Client: How does an antibody grip a surface where oily and aromatic side chains lie among charges and small polar groups? Covering the first kind can pay, but burying the others costs them their water. This site spans helices and loops of a helix-turn-helix domain-containing protein from Muribaculaceae.

The target: MRKFKGVAEPLGTGLSHEETLLLLNAGYDVGEIAATKGIKERTVYGHIAGLIRDDKLSDFSSVITREQYLRVMAVAKENPEEMYTILADEMPPGLPGVALAISDYLLRQKDK

The starting antibody Fv: VH: QVQLQESGPGLVKPSETLSLTCTVSGFPIDFHNLHWVRQAPGKGLEWLGVILMTGNTHYNTPFTSRLTISVDTSKNQFSLKLSSVTAADTAVYYCARAVNGAFDHWGQGTLVTVSS VL: EIVLTQSPDFQSVTPKEKVTITCRASQSVGSYLHWYQQKPDQSPKLLIKHIMFRASGIPSRFSGSGSGTDFTLTINSLEAEDAATYYCQQGYSRISTFGQGTKLEIK

Predicted complex (target, then binder):
């Protein structure tokens, strides 16, 4: 029997996000995480968006496809203010929130 | 299958610029973070820097004034330039791919000697 | 700037014994602590990612544990092919760092 005990020091808050991060780092995809935790994929995407905003996840290849990433880059360049609206018609529920977090991450990287 | 391969001159004169290229295959070069690491003879691993999938770079503090990492997506290559080299820069140079900060694939390494 | 300190620097070990190598970080690195094996004249090879997850193809005798600032690589029942230098690495900071290395030799 395998447990995820001891991977990260508990902080008292954000434990659900830390569990999602643990599973991502173990190689689970969003659907597998959702099934393992008994939550919706939309909720898993919400965790991922939070992890990106908190600088705890910066390797996007583990959370979106290359096509989705390039789409986020294109929208960020052309229509950043409309990103959520545009991507909501193209992506699963929750993933546009990840895209916003990625876009915000890119802006923070440019300021460095 | 993911592969990375370093190439470049094995001998560089002091004060000149060390220039290396890493050719990659088996993954999209513009969708991963790409690192350079070196190892002086008989010494440990030293992280040099990264070029992120975003195009942004971060360099280890001692190298910020001398190091440039760049990518050429059309050639599936990323490069290292280290200016003003000395004997202390003699090392085996590795390129590596990261997934969530872990270096899951490495090139075989290339020795660069800095000597007159 | 996060310093990783490994212990011991060197260890000579009898086959089939248990080996423990430690890595202490100067500040918390979350789950971004990884272990590499490097045999003479070879590139480093990822052993353990994110504290405890074995990389593809790594034998089950290798395991990792720890949290916060204190991490351990364990080799249960050492084999002759495990003679190598072992490094910890943190991928938490923008500037990644390696431990100084632990060389294992076979008695």
């Amino acid at each position: 029997m395998r447990k995820f005990k001891g991977v990260a020091e508990p902080l008292g808050t954000g434990l659900s996000h830390e569990e999602t991060l643990l599973l991502l780092n173990a190689g689970y995809d969003v659907g597998e995480i959702a099934a393992t935790k008994g939550i919706k994929e939309r909720t898993v995407y919400g965790h991922i968006a939070g992890l990106i905003r908190d600088d705890k996840l910066s390797d996007f290849s583990s959370v979106i496809t290359r096509e989705q990433y390039l789409r986020v880059m294109a929208v960020a360049k052309e229509n950043p203010e409309e990103m959520y609206t545009i991507l909501a018609d193209e992506m699963p529920p929750g993933l546009p929130g990840v895209a916003l977090a990625i876009s915000d991450y890119l802006l923070r990287q440019k300021d460095k | 299958q993911v592969q990375l391969q370093e190439s470049g001159p094995g001998l560089v004169k002091p004060s000149e610029t060390l220039s290396l290229t890493c050719t990659v295959s088996g993954f999209p070069i513009d969708f991963h973070n790409l690192h350079w690491v070196r190892q002086a003879p008989g010494k440990g691993l030293e992280w040099l820097g990264v070029i992120l999938m975003t195009g942004n770079t971060h360099y280890n503090t001692p190298f910020t004034s001398r190091l440039t990492i760049s990518v050429d997506t059309s050639k599936n290559q990323f490069s290292l330039k280290l200016s003003s080299v000395t004997a202390a820069d003699t090392a085996v140079y590795y390129c590596a791919r990261a997934v969530n900060g872990a270096f899951d694939h490495w090139g075989q390494g290339t020795l660069v000697t800095v000597s007159s | 700037e996060i310093v990783l300190t490994q212990s011991p620097d060197f260890q000579s070990v009898t086959p089939k014994e248990k080996v423990t190598i430690t890595c202490r970080a100067s500040q918390s690195v979350g789950s971004y602590l990884h272990w590499y094996q490097q045999k003479p004249d070879q590139s480093p090879k990822l052993l353990i990612k994110h504290i405890m997850f074995r990389a593809s193809g790594i034998p089950s005798r290798f395991s990792g544990s720890g949290s916060g600032t204190d991490f351990t690589l364990t080799i249960n029942s050492l084999e002759a092919e495990d003679a190598a230098t072992y490094y910890c690495q943190q991928g938490y900071s923008r500037i990644s760092t390696f431990g100084q290395g632990t060389k294992l030799e076979i008695k």

Consultant: We can compare each mutant with the parent sequence, meaning the best design so far. The structures and outcomes here all come from computation, not measurement. Numbering is sequential along each chain rather than by an antibody scheme.

Client: Take heavy-chain M53->F and V99->E. M53, in CDR-H2, rests against target F60 and Y69, while V99, in CDR-H3, grazes target D59.

Consultant: The mutant is a poorer predicted binder, so the parent sequence stays. Both new residues keep the old contacts, but heavy-chain F31 loses target I64, and heavy-chain N56 stops packing against target Q109. Placing glutamate near an aspartate may be the cost, though neither swap is isolated.

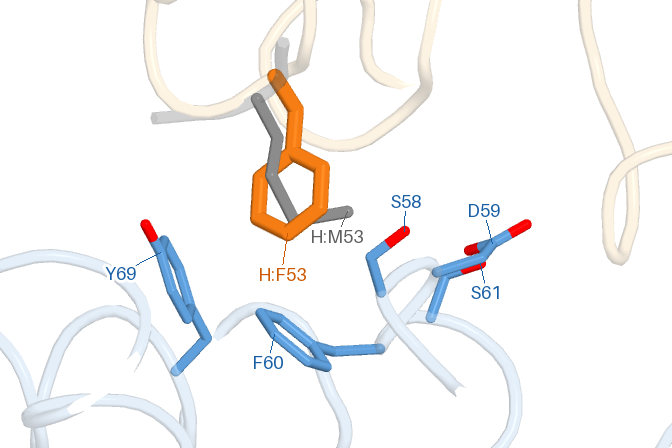
Heavy-chain M53->F, with the old side chain gray, the new one orange, and target residues including F60 and Y69 blue. In every panel, a dashed line is a polar contact in that particular model; a bond that most other predictions lack is treated as absent in the text.

Client: What about light-chain I51->A and R54->L? Neither CDR-L2 residue has a steady target contact.

Consultant: Predicted binding is about the same, and neither swap is kept. The new side chains also find no partner, which probably explains the indifference, although heavy-chain N56 loses its packing against target Q109.

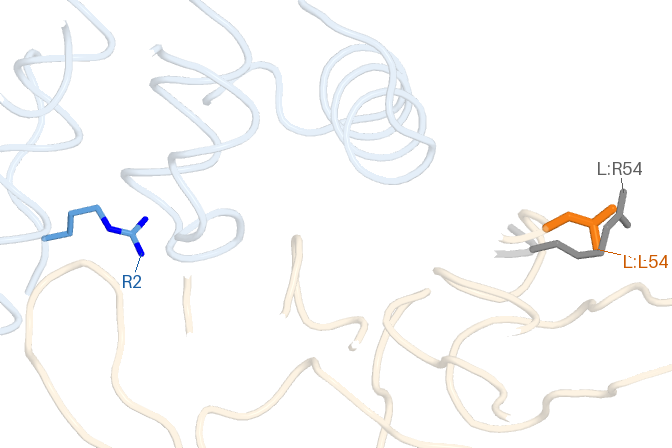
Light-chain R54->L, shown with target R2.

Client: Light-chain M52, in CDR-L2, brushes target K5 and V7, and light-chain R94, in CDR-L3, sits near the similarly charged target K112. How do M52->V and R94->W fare?

Consultant: They come out level with the parent sequence, which stays. V52 meets target K5 and G6, and W94 lies against target D55, S58 and Y105. However, light-chain H50 loses its hydrogen bond to target N25, and light-chain F53 leaves target L22, so gains and losses may cancel.

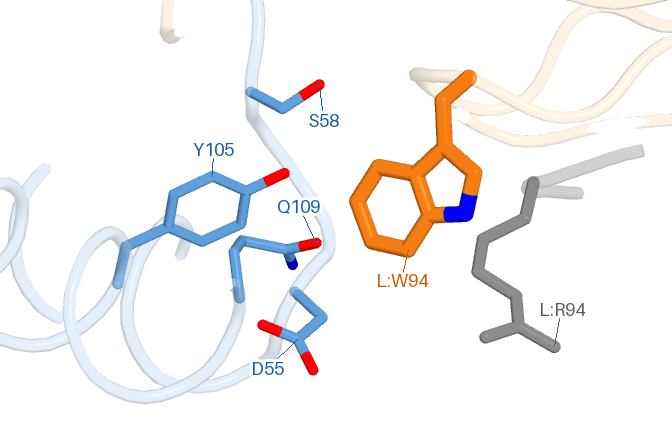
Light-chain R94->W near target D55, S58 and Y105, with the old binder laid onto the new pose.

Client: Consider heavy-chain F31->Y and L52->V. F31, in CDR-H1, nestles among target S61, I64, T65, R66 and Y69; L52, in CDR-H2, only skims target Y105 and Q109.

Consultant: That gives a poorer predicted binder. Y31 keeps those neighbors, adds target F60, and hydrogen-bonds to the backbone of F60 and I64. V52 has no steady contact, and heavy-chain M53 loses target Y69. The new bonds may not repay the disturbed packing, but either swap could be responsible.

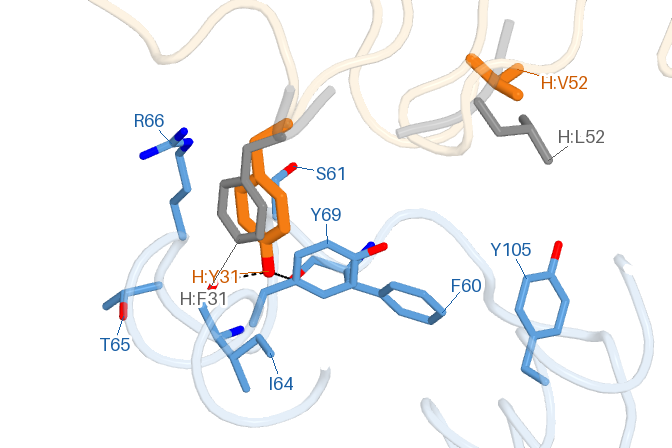
Heavy-chain F31->Y and L52->V, with target F60, I64, Y69 and Y105.

Client: And heavy-chain F31->N with A98->H? That replaces the same ring, plus a CDR-H3 alanine just reaching target D59.

Consultant: This is a far poorer predicted binder. No reliable pose emerges, so there are no new contacts to interpret. Losing the ring's surface and crowding position 98 are both plausible causes.

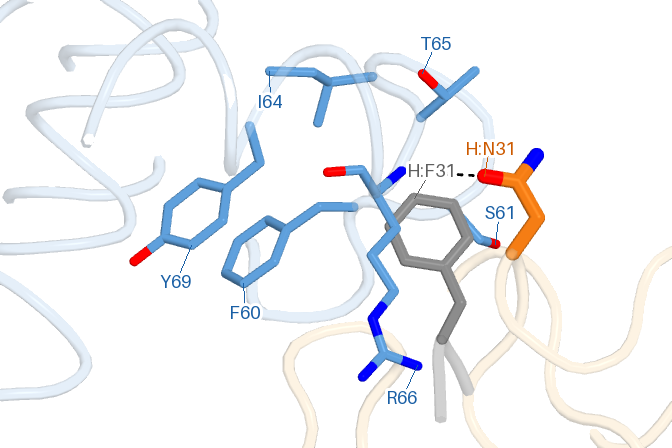
Heavy-chain F31->N, with target S61, I64, R66 and Y69.

Client: What does heavy-chain F31->Q do alone, in that patch between target S61 and Y69?

Consultant: It makes a poorer predicted binder. Glutamine touches target T65 and hydrogen-bonds to the backbone of S61, I64 and R66, but the pose shifts. Despite some new packing, heavy-chain D30 loses its salt bridge to target R66, while heavy-chain P28 and M53 lose target R66 and Y69, respectively. The ring appears to seat the loop in a way these hydrogen bonds cannot.

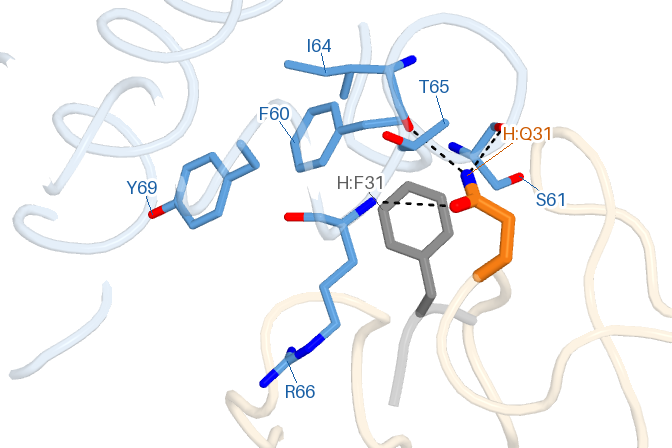
Heavy-chain F31->Q, with target S61, I64, T65 and R66.

Client: Suppose heavy-chain F31->M, at that same patch, comes with light-chain Y32->F. Y32, in CDR-L1, leans on target L21 and hydrogen-bonds to the backbone of target K56.

Consultant: The result is a much poorer predicted binder, with no trustworthy pose. Methionine is oily but flexible, and may be an inadequate substitute for a flat ring. The light-chain hydroxyl also disappears, so the cause remains uncertain.

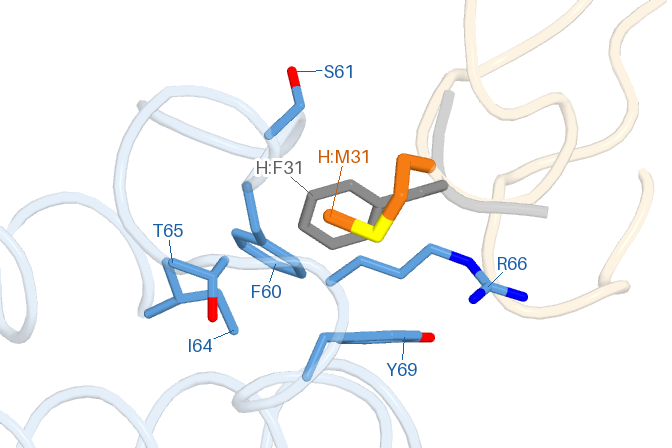
Heavy-chain F31->M, with target F60, I64, R66 and Y69.

Client: How about light-chain R94->A, which removes the positive charge near target K112?

Consultant: Predicted binding hardly moves, and the parent sequence is still the starting one. Alanine makes no steady contact, suggesting that any repulsion from the arginine costs little.

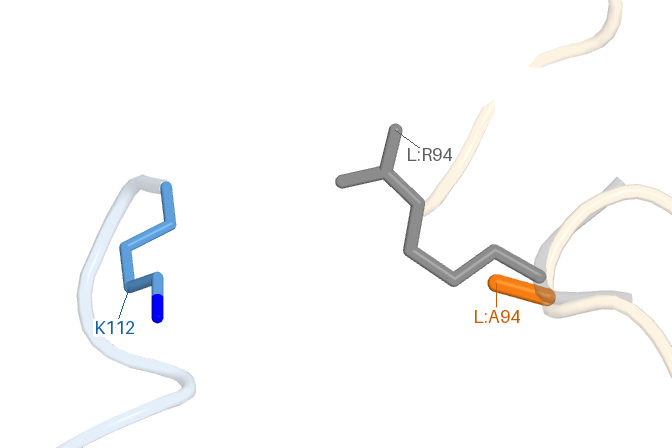
Light-chain R94->A, shown with target K112.

Client: Then light-chain Y32->N, replacing the tyrosine that touches target L21 and the K56 backbone?

Consultant: This mutant is a better predicted binder and becomes the parent sequence. N32 has no steady target contact, so the contacts do not explain the gain. Perhaps a smaller side chain lets the rest of the interface settle more comfortably.

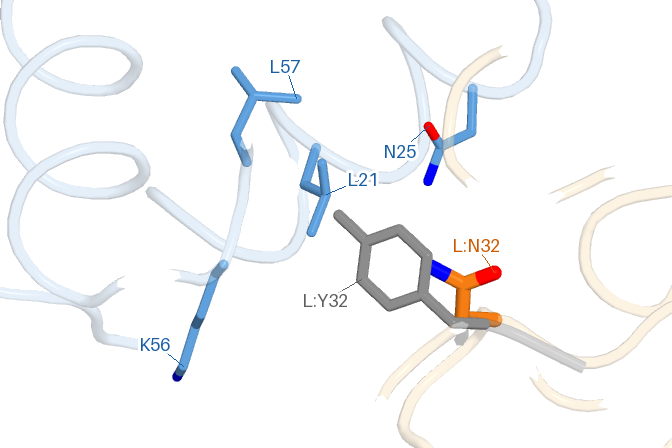
Light-chain Y32->N, with target L21, N25, K56 and L57.

Client: On that background, heavy-chain F31 contacts target S61, T65, R66 and Y69, and light-chain S31 grazes target N25. What follows from heavy-chain F31->E with light-chain S31->Y?

Consultant: A far poorer predicted binder, which cannot be placed with confidence. Target R66 might seem to invite glutamate, but burying a charge where a ring fits is probably costly. The bulkier light-chain residue could contribute too.

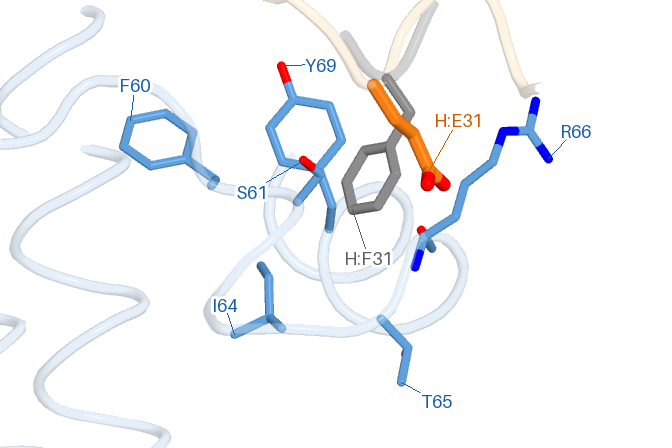
Heavy-chain F31->E near target S61, R66 and Y69, with the mutant laid onto the earlier design's pose.

Client: Take heavy-chain G55->A and light-chain R94->Y. G55, in CDR-H2, has no steady partner, and R94 now brushes target D55 and Q109.

Consultant: The mutant is neither a better nor a poorer predicted binder, and is set aside. A55 remains unengaged, while Y94 lies against target Y105 and Q109. As with tryptophan, aromatic packing here seems to add little.

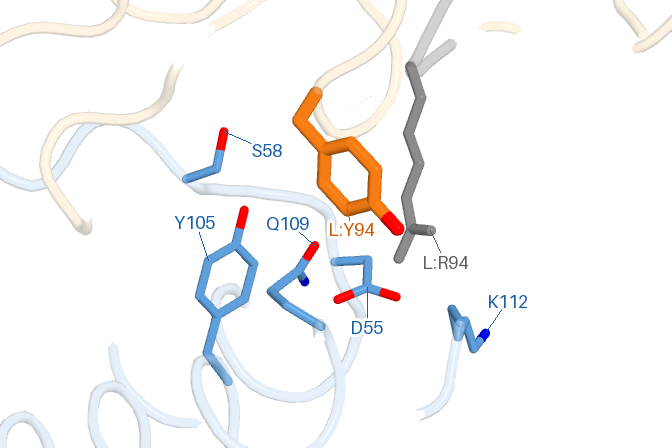
Light-chain R94->Y, with target D55, Y105, Q109 and K112.

Client: What if that unengaged glycine takes a charge, as in heavy-chain G55->R?

Consultant: Predicted binding is essentially unchanged, so glycine stays. Even arginine's long side chain finds no lasting contact, suggesting that this position lies outside the working interface.

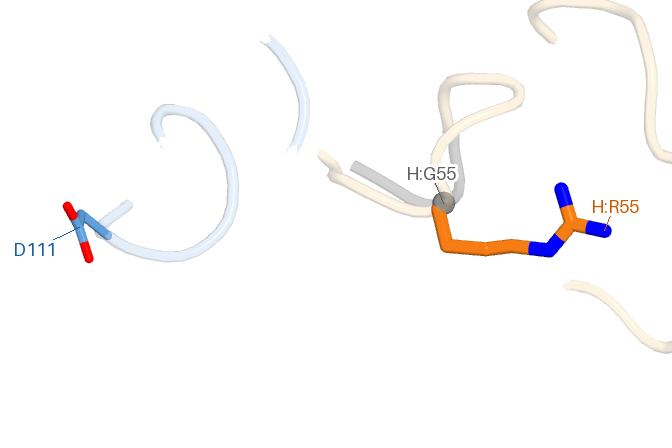
Heavy-chain G55->R, shown with target D111.

Client: Consider light-chain G30->D and R94->K. G30, in CDR-L1, holds no target contact, and R94 only skims target D55 and Q109.

Consultant: Together they give a better predicted binder, and both enter the parent sequence. D30 forms a salt bridge with target K56, K94 sits near the like charge of target K112, and heavy-chain F31 gains target F60. The new charge pair is a plausible reason, since other swaps at 94 seem to matter little, but it is not isolated.

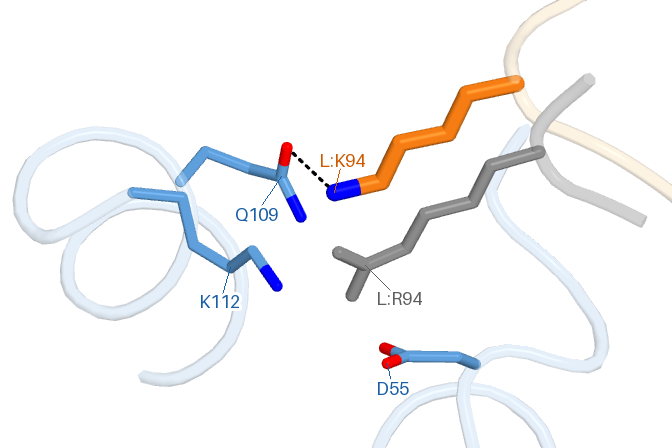
Light-chain R94->K, with target D55, Q109 and K112.

Client: How about heavy-chain M53->F with A98->S? M53 now lies against target D59, F60 and Y69, and A98 just reaches D59.

Consultant: This is a better predicted binder, and both swaps carry forward. F53 meets target F60 and Y69, S98 still only grazes D59, and heavy-chain T54 loses target L106. A ring may suit those aromatic neighbors, yet the same swap fares worse alongside V99->E. The partner swap or the background probably matters, so phenylalanine cannot take sole credit.

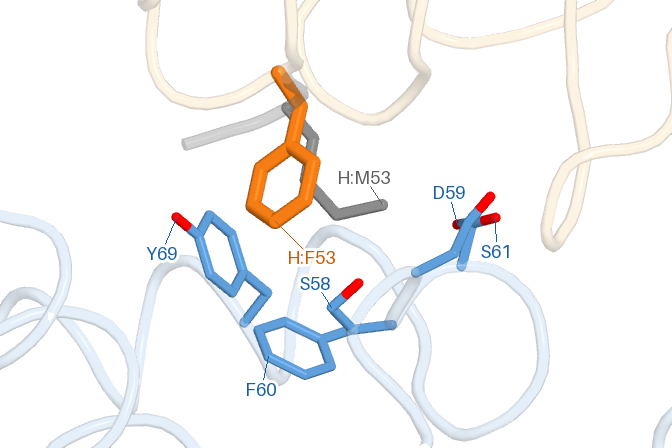
Heavy-chain M53->F, with target D59, F60 and Y69.

Client: And heavy-chain F31->E with light-chain F53->W? The first ring contacts target F60, S61, I64, T65, R66 and Y69; the second, in CDR-L2, covers target L22, N25 and A26.

Consultant: That mutant is a far poorer predicted binder, without a dependable pose. Both mutants carrying this glutamate fare badly, consistent with a patch that disfavors buried charge, though tryptophan could also crowd its own site.

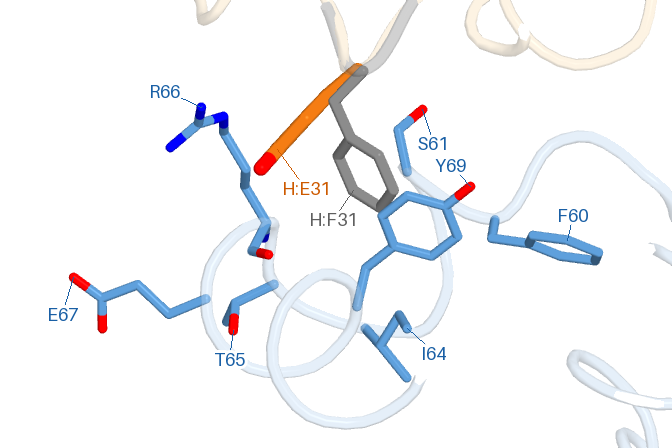
Heavy-chain F31->E near target R66, E67 and Y69, with the mutant laid onto the earlier design's pose.

Client: What about heavy-chain F31->W and N33->R? F31 occupies that same patch, and N33, also in CDR-H1, lightly touches target D59.

Consultant: The pair yields a much poorer predicted binder. W31 contacts target S61, T65, R66 and Y69 and hydrogen-bonds to the I64 backbone, but no longer packs against F60 or I64. R33 hydrogen-bonds to target S58, while heavy-chain F53 trades target Y69 for L106. The added bulk of either swap may disrupt the aromatic cluster.

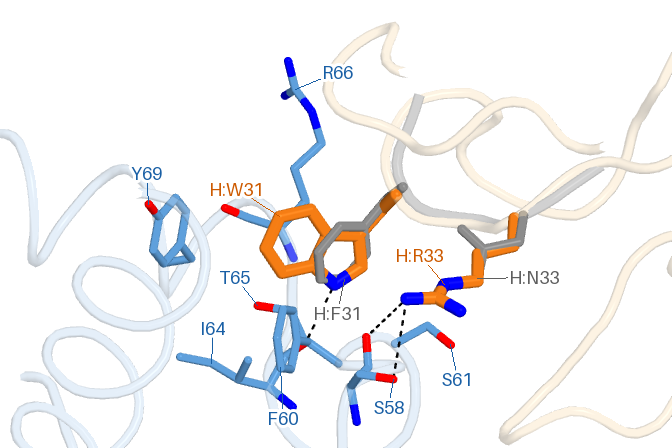
Heavy-chain F31->W and N33->R, with target S58, F60, I64 and Y69.

Client: Which design ranks highest overall?

Consultant: The one carrying light-chain G30->D, Y32->N and R94->K with heavy-chain M53->F and A98->S. It is a far better predicted binder than the start, with a confidently modelled interface.

Its sequence: VH: QVQLQESGPGLVKPSETLSLTCTVSGFPIDFHNLHWVRQAPGKGLEWLGVILFTGNTHYNTPFTSRLTISVDTSKNQFSLKLSSVTAADTAVYYCARSVNGAFDHWGQGTLVTVSS VL: EIVLTQSPDFQSVTPKEKVTITCRASQSVDSNLHWYQQKPDQSPKLLIKHIMFRASGIPSRFSGSGSGTDFTLTINSLEAEDAATYYCQQGYSKISTFGQGTKLEIK

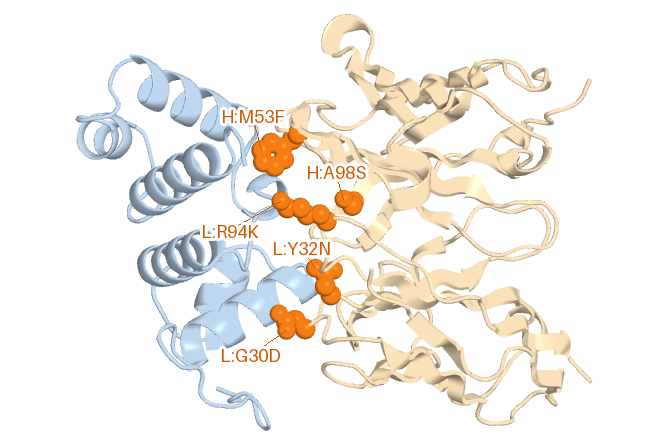
The whole final complex, with the target pale blue, the binder pale orange, and side chains that differ from the start as orange spheres.

Client: So what does this target want from a binder?

Consultant: The predictions favor phenylalanine at heavy-chain 31, seated among target F60, S61, I64, T65, R66 and Y69, with heavy-chain F53 sharing F60 and Y69 in a design that also has S98. Around that core, heavy-chain P28 packs against target R66, heavy-chain D30 pairs with its charge, and heavy-chain H32 touches target S61. Heavy-chain N100 hydrogen-bonds to target S62 and the D59 backbone. Light-chain H50, M52 and F53 cover a second patch, at target L22, N25 and A26.

The light chain does better with asparagine than tyrosine at 32, and with D30 and K94 together, although the salt bridge to target K56 is not among the final design's steady contacts. Swaps at heavy-chain 55 or light-chain 51 and 54 offer little, as do rings at light-chain 94. Above all, the predictions argue against replacing heavy-chain F31. Only glutamine is tested alone, but every mutant lacking that phenylalanine ranks lower, even when it gains hydrogen bonds.